Side-chain changes in a nanobody designed against a DNA ligase BRCT domain

The starting design is a 124-residue nanobody that sets all three of its binding loops, CDR1 to CDR3, against the BRCT domain of DNA ligase from Mycoplasma capricolum subsp. capricolum. Every structure and binding outcome described here is a computed prediction, with no assay behind it.

Target sequence: NSDSIIANKTFVITGTLTRPREEFKTLIENNAGKISGSISKQTDYLLAGNNVGSKLEKAKKLGVIIIDEQQFFDLLKSEKG

Starting nanobody: QVQLQQSGGGLVQAGGSLRLSCAASGRFLSRADMGWFRQAPGKEREFVGGIWIILNRITYADSVRGRFTISRDDAKATVYLQMNSLKPEDTAVYYCATSYILHYELAEEYFDIWGQGTQVTVSS

This is the structural model for those sequences.
């Protein structure tokens, strides 16, 4: 859905989520978002589950917004205003 | 590390206007919640208005609704507070704030990155 707030946003998924990562990847891609395997300055969101390791500190250093699973679903419901 | 740089402010007569700016490096502000707060002498810091990414909304405190407008310029990585119809009661130090985490509520304890503050003085 290209009207989603996450359209054209790049996500990195880290840690343990309550659902398979493939479900999150599909949801992101269906809303015109992108997935990357590694955090960079081009990353918009770090979708963080449990046991995230060092990626939280890297996200803060690079200015990447950290979201949890509930926040991700709430972003999916939002549309560009 | 993300830092906020504020500019604008100054002295203005009642009824006048000012625009405050809050800039951050990179594309951070295009994806982040932003809040404007103010603190008058002898008073607690209070919320003025903010941008909520999850709610996709801009909200205002009742005391400034209709007079203040928040906008964002993603190309300049800057958020603005346009203050119109200023009153002496608007005299305060104004702060912009943001967070690495998105939030659902408008409370200052949820923001962990703060600008340095900008004085606004409204004379009668």
């Amino acid at each position: 859905n290209s009207d989603s707030i996450i359209a054209n946003k790049t996500f990195v998924i880290t840690g343990t989520l309550t659902r398979p990562r493939e479900e999150f990847k599909t949801l992101i891609e269906n809303n015109a978002g992108k997935i990357s395997g590694s955090i960079s300055k081009q990353t918009d969101y770090l979708l963080a589950g449990n046991n995230v390791g060092s990626k939280l500190e890297k996200a803060k250093k690079l200015g990447v917004i950290i979201i949890d699973e509930q926040q991700f679903f709430d972003l999916l419901k939002s549309e560009k205003g | 590390q993300v830092q906020l740089q504020q500019s604008g402010g100054g002295l203005v007569q009642a009824g006048g206007s000012l625009r405050l700016s809050c800039a951050a490096s990179g594309r951070f502000l295009s994806r982040a919640d932003m809040g404007w707060f103010r603190q008058a002498p002898g008073k607690e810091r209070e919320f003025v208005g903010g941008i909520w990414i999850i709610l996709n909304r801009i909200t205002y405190a009742d005391s400034v609704r209709g007079r203040f407008t928040i906008s964002r310029d993603d190309a300049k990585a800057t958020v603005y507070l346009q203050m119109n119809s200023l009153k002496p009661e608007d005299t305060a130090v104004y702060y912009c704030a943001t967070s690495y985490i998105l939030h659902y509520e408008l409370a200052e304890e949820y923001f962990d990155i703060w600008g340095q503050g900008t004085q606004v003085t409204v004379s009668s």

Numbering is sequential along each chain and follows no antibody scheme. In CDR1, Arg27 and Arg31 form salt bridges with target Asp44, while Phe28 rests on Gly63 and Ile65. In CDR2, Ile54 and Asn56 meet the target's last helix and the tail beyond it. In CDR3, Tyr100, Leu102 and Tyr104 run from target Lys60 across the strand at Ile65 to Ile67 and onto that same helix.

The first candidate, R27V, replaces an arginine that pairs with target Asp44 and hydrogen-bonds to the backbone of Lys41 and Gln42. The result is a large predicted loss. The complex can no longer be modelled with confidence, plausibly because valine has neither the reach nor the charge to hold this loop.

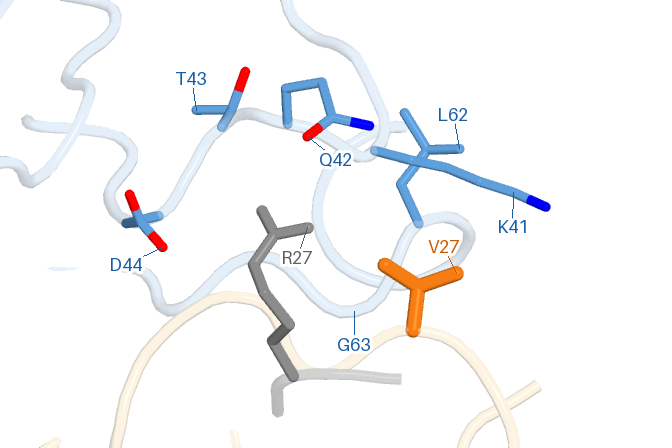
R27V laid onto the earlier pose, with the old side chain gray, the new one orange, and target residues including Lys41, Gln42 and Asp44 blue. Dashes in these pictures mark polar contacts in a single prediction; the discussion ignores those that don't recur across predictions.

I101T changes a CDR3 isoleucine that only grazes target Ile66 and Gln71. It brings a predicted gain and becomes the running best. Thr101 hydrogen-bonds to the backbone of Ile66, although binder Tyr100 loses its bond to the backbone of target Lys60. A small hydroxyl side chain probably suits the polar edge of this strand better than a hydrocarbon.

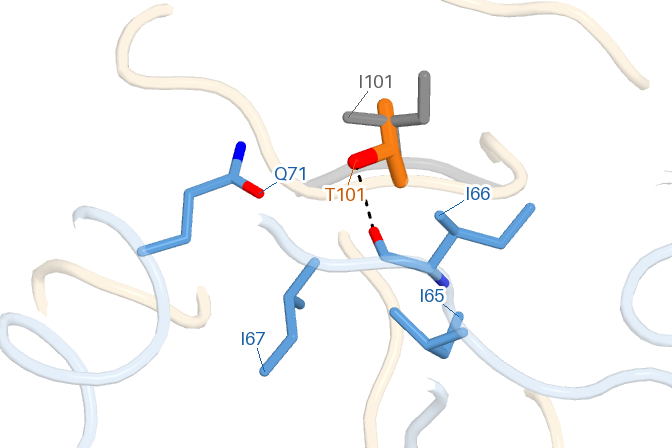
I101T beside target Ile65, Ile66, Ile67 and Gln71.

In CDR2, N56L replaces an asparagine that hydrogen-bonds to the backbone of target Glu79. Predicted binding is about level, and Asn56 stays. Leucine lies against target Ile5, Ser78 and Glu79, so new packing may roughly repay the missing bond.

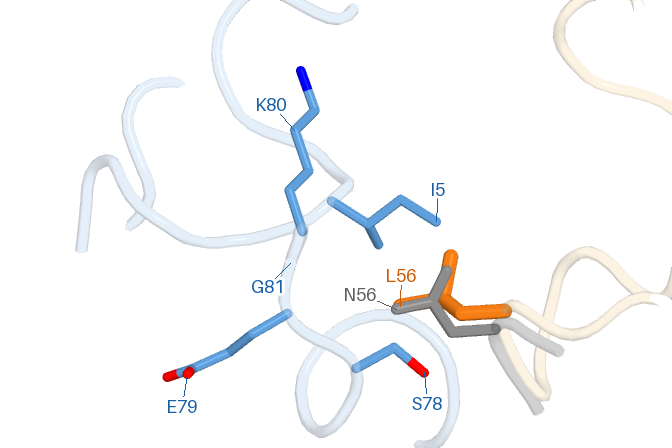
N56L with target Ile5, Ser78 and Glu79.

N56I/T101V changes two residues that bond to the target backbone, at Glu79 and Ile66 respectively. A predicted loss follows. Ile56 rests on Ser78, Val101 only brushes Ile66 and Gln71, and each CDR1 arginine loses a hydrogen bond, though Tyr100 regains one. Giving up two polar anchors may be the cost, but their shares cannot be separated.

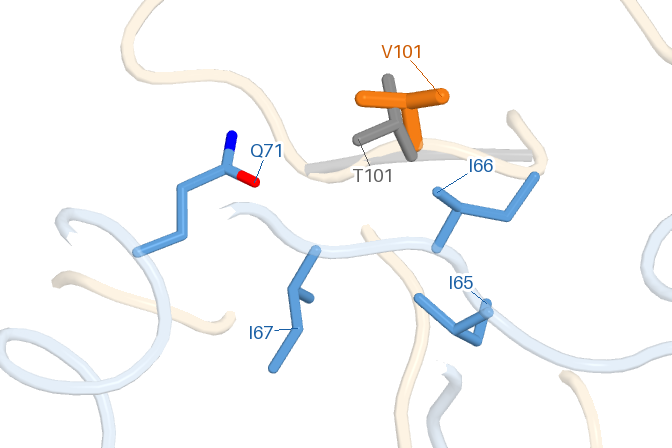
T101V, from N56I/T101V, near target Ile66 and Gln71.

Y100Q changes the CDR3 tyrosine that lies against target Lys60 and shares a backbone-to-backbone hydrogen bond with Ile66. The predicted loss is large. Glutamine keeps both contacts and adds a bond to the backbone of target Val64, while binder Arg27 loses one to Gln42. These contacts hardly explain so large a drop; perhaps the broad ring covers the hydrocarbon part of Lys60 as a flexible amide cannot.

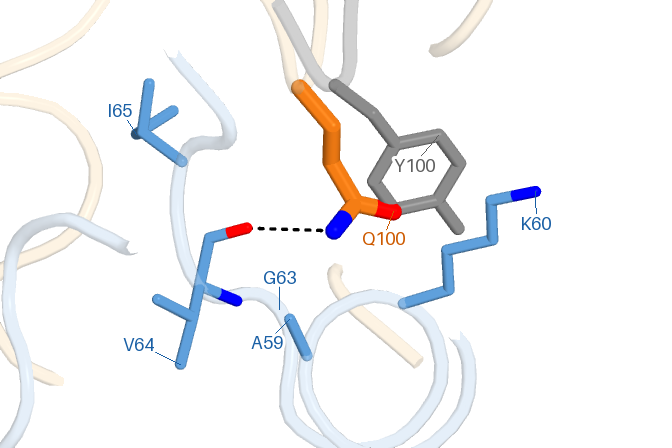
Y100Q beside target Lys60, Val64 and Ile65.

The next candidate, I54E, alters a CDR2 isoleucine that leans on target Gln71 and bonds through its own backbone to Ser78. It produces a large predicted loss. No reliable binding arrangement emerges. A carboxylate is costly to bury, and here it may also be repelled by target Asp74.

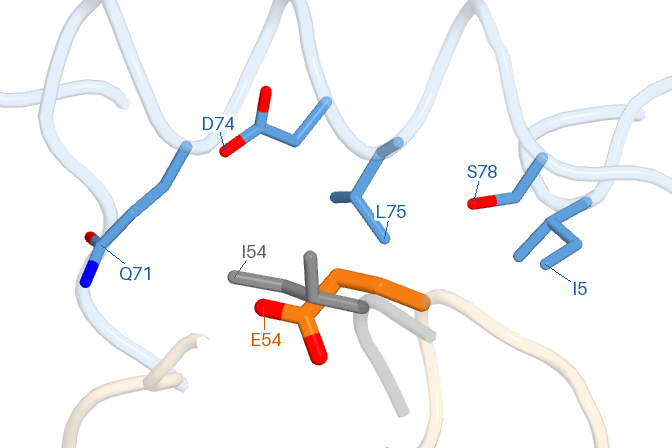
I54E with target Gln71, Asp74, Leu75 and Ser78.

R31Y replaces a CDR1 arginine that lies across target Asp44, Tyr45 and Ile65, holding Asp44 by a salt bridge and a bond to its backbone. This is a predicted loss. Tyrosine covers the same residues and bonds to the backbone of Gly63, while its own backbone bonds to Tyr45. The salt bridge goes, as does a bond from binder Arg27 to Gln42, and the bulky ring may fit too poorly to compensate.

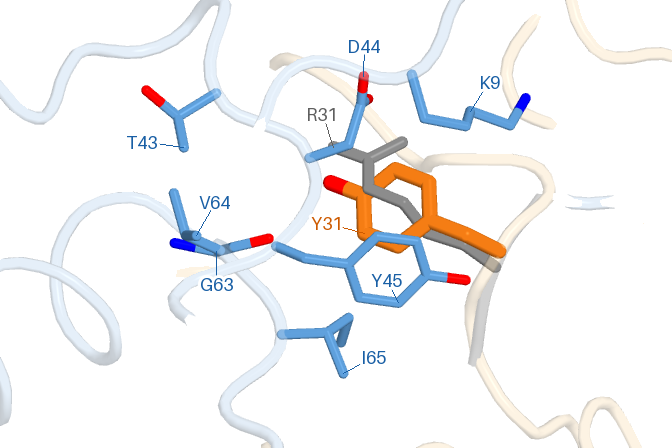
R31Y among target Asp44, Tyr45, Gly63 and Ile65.

F28A shortens the CDR1 side chain that rests on target Gly63 and Ile65. The prediction is a loss. Alanine makes no lasting contact, and neighbouring Arg27 loses its links to target Gln42 and Asp44. The ring therefore seems both to cover a nonpolar patch and to position its loop.

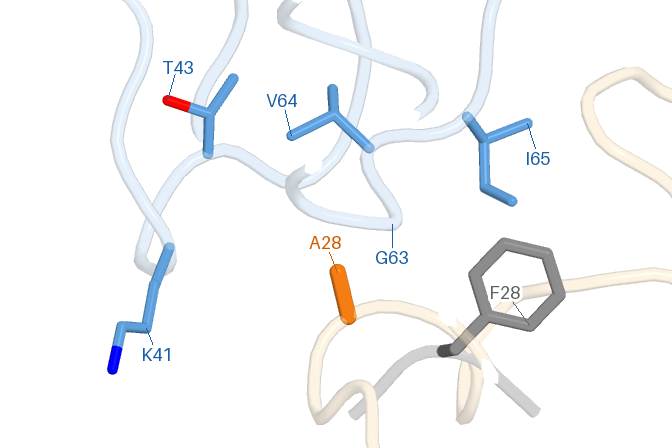
F28A near target Gly63, Val64 and Ile65.

Y100E puts glutamate in place of the tyrosine that contacts target Lys60 and the Ile66 backbone. A large predicted loss results. The nanobody cannot be placed with confidence, suggesting that an opposite charge near lysine is no substitute for aromatic packing.

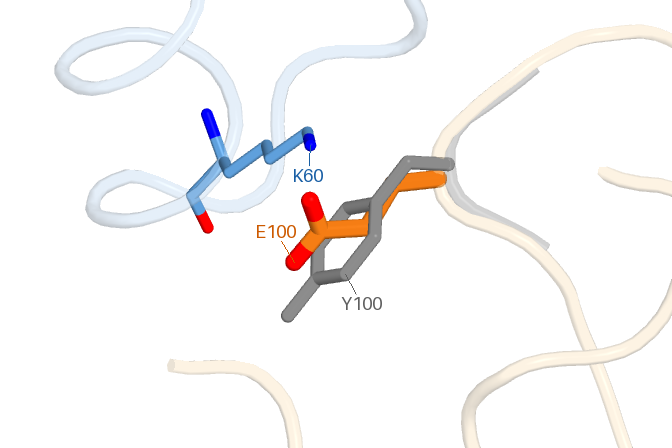
Y100E laid onto the earlier pose beside target Lys60.

R27Y/L102W changes the arginine that holds target Gln42 and Asp44, together with the CDR3 leucine seated on Ile65, Ile67 and Leu75. The pair gives a predicted loss. Tyr27 finds no stable partner, while Trp102 keeps the leucine's contacts and reaches target Tyr45. Binder Ile54 shifts from Gln71 and Ser78 to Leu75. Either the missing charge or the added bulk could be responsible.

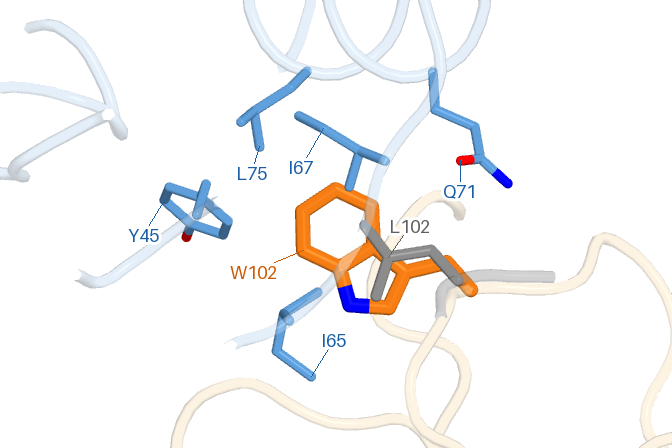
L102W, from R27Y/L102W, with target Tyr45, Ile65, Ile67 and Leu75.

R31K/Y100Q alters the arginine lying on target Asp44, Tyr45 and Ile65 and the tyrosine lying on Lys60. The outcome is a large predicted loss. Lys31 preserves the salt bridge and packing, but Gln100 bonds to the Val64 backbone without covering Lys60, and binder Thr101 loses its bond to Ile66. Y100Q alone is similarly costly, so little can be inferred about the lysine.

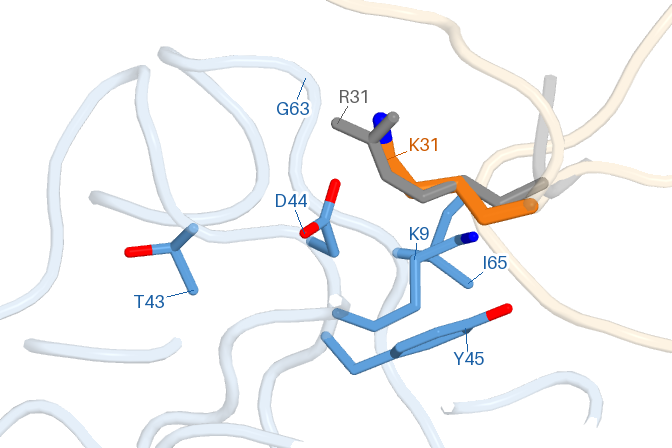
R31K, from R31K/Y100Q, beside target Asp44, Tyr45 and Ile65.

L102W by itself replaces the leucine that sits on target Ile65, Ile67 and Leu75 and bonds through its backbone to Gln71. It comes out as a predicted loss. Tryptophan adds packing against Tyr45 and Gln71, but binder Arg27, Arg31 and Ile54 each lose a hydrogen bond, and Arg31 approaches the like charge of target Lys9. The larger ring appears to win local contact by unsettling the other loops.

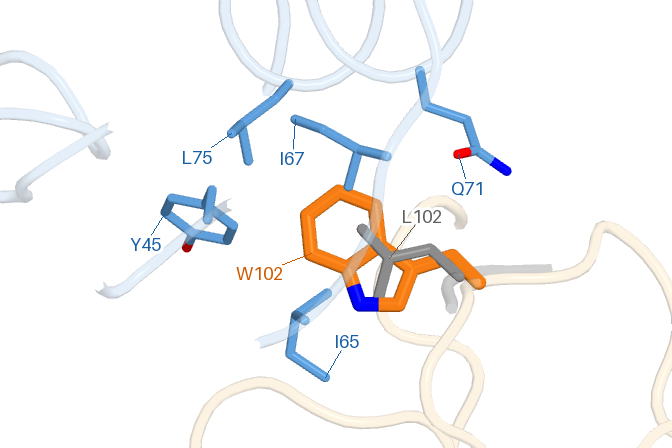
L102W alone among target Tyr45, Ile65, Ile67, Gln71 and Leu75.

R31V/L55Y changes the arginine that pairs with target Asp44 and lies on Tyr45 and Ile65, along with a CDR2 leucine that has no consistent contact. Together they yield a predicted gain, and both join Thr101 in the running best. Val31 nestles against target Lys9, Asp44, Tyr45 and Ile65, whereas Tyr55 only skims Ser78. Binder Ala32 and Asn56 gain packing on Ile65 and Ile5 respectively, though Arg27 loses its bonds to Gln42. A compact, neutral residue may settle more closely and avoid repulsion from Lys9, but neither change is tested alone.

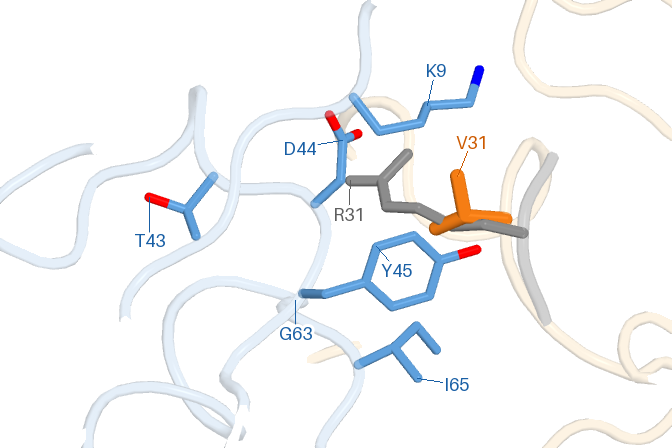
R31V, from R31V/L55Y, with target Lys9, Asp44, Tyr45 and Ile65.

Y100K/L102Y replaces the CDR3 tyrosine on target Lys60 and the leucine on Ile65, Ile67 and Leu75. The candidate shows a large predicted loss. No dependable model of the complex forms. Removing the ring at 100 and crowding the patch at 102 may both contribute.

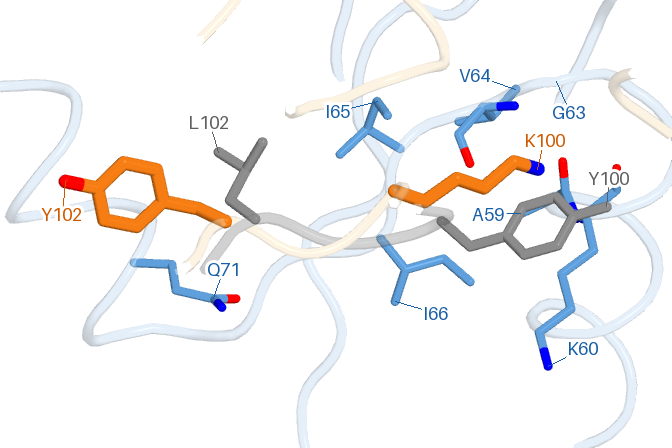
Y100K/L102Y laid onto the earlier pose near target Lys60, Ile65, Ile66 and Gln71.

T101V/Y104K changes the threonine bonded to the backbone of target Ile66 and the CDR3 tyrosine that lies along Gln71 and Asp74, hydrogen-bonding to the latter. The predicted loss is large. Lys104 forms a salt bridge with Asp74 but lacks the ring's packing, and Val101 makes only glancing contact. An exposed charge pair apparently cannot repay what the two changes remove.

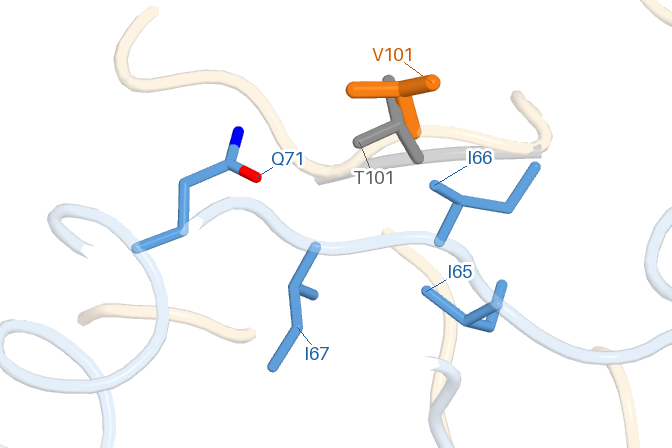
T101V, from T101V/Y104K, beside target Ile66 and Gln71.

Y100K alone exchanges the tyrosine that meets target Lys60 and Ile66 for lysine. It leads to a large predicted loss. The backbone bond to Ile66 survives, but packing on Lys60 disappears and binder Val31 leaves Ile65. Like charges may add a penalty, yet neutral, acidic and basic replacements all fare badly, which points to the missing ring.

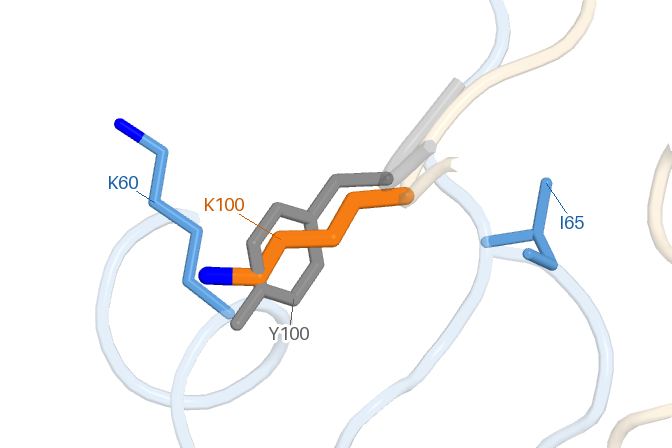
Y100K with target Lys60 and Ile65.

W52N replaces a CDR2 tryptophan that has no persistent contact with the target. The change gives a predicted gain and is carried forward. Asn52 makes no steady contact either, although binder Arg27 recovers its bond to the backbone of target Gln42. Direct contacts do not explain the gain; an effect on how the loops settle is possible.

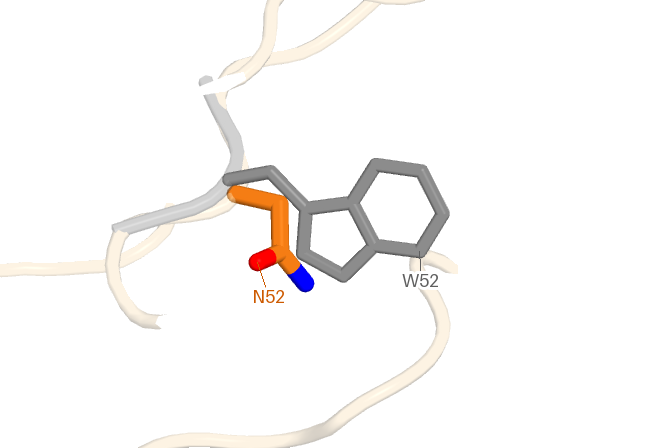
W52N, with no target residue near enough to be drawn.

The best design overall carries R31V/W52N/L55Y/I101T. It shows a large predicted gain over the start, and its interface is modelled with confidence.

Final nanobody: QVQLQQSGGGLVQAGGSLRLSCAASGRFLSVADMGWFRQAPGKEREFVGGINIIYNRITYADSVRGRFTISRDDAKATVYLQMNSLKPEDTAVYYCATSYTLHYELAEEYFDIWGQGTQVTVSS

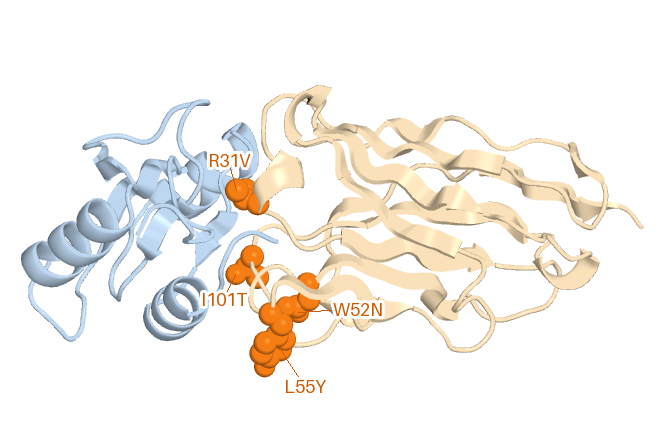
The final complex, with the target pale blue, the nanobody pale orange and the side chains changed from the start as orange spheres.

The predictions favor a binder whose CDR3 follows the target strand from Ile65 to Ile67. They favor tyrosine at 100 against Lys60, a small hydrogen-bonding threonine at 101 for the Ile66 backbone, and leucine at 102 on the hydrophobic patch of Ile65, Ile67 and Leu75. Tyr104 covers target Gln71 and Asp74, although its value is tested only in a pair. In CDR1, they favor arginine at 27 for target Asp44 and phenylalanine at 28 over Gly63 and Ile65, with valine at 31 favored in combination with tyrosine at 55 in CDR2. That loop also does well with nonpolar isoleucine at 54 and asparagine in place of tryptophan at 52, while 56 accepts asparagine or leucine.

The predictions disfavor flexible polar or charged residues at 100, tryptophan at 102, tyrosine at 31, an acid at 54, and removal of the charge at 27 or the ring at 28. Against this target, an added contact offers little predicted benefit when it comes at the expense of those already holding the loops in place.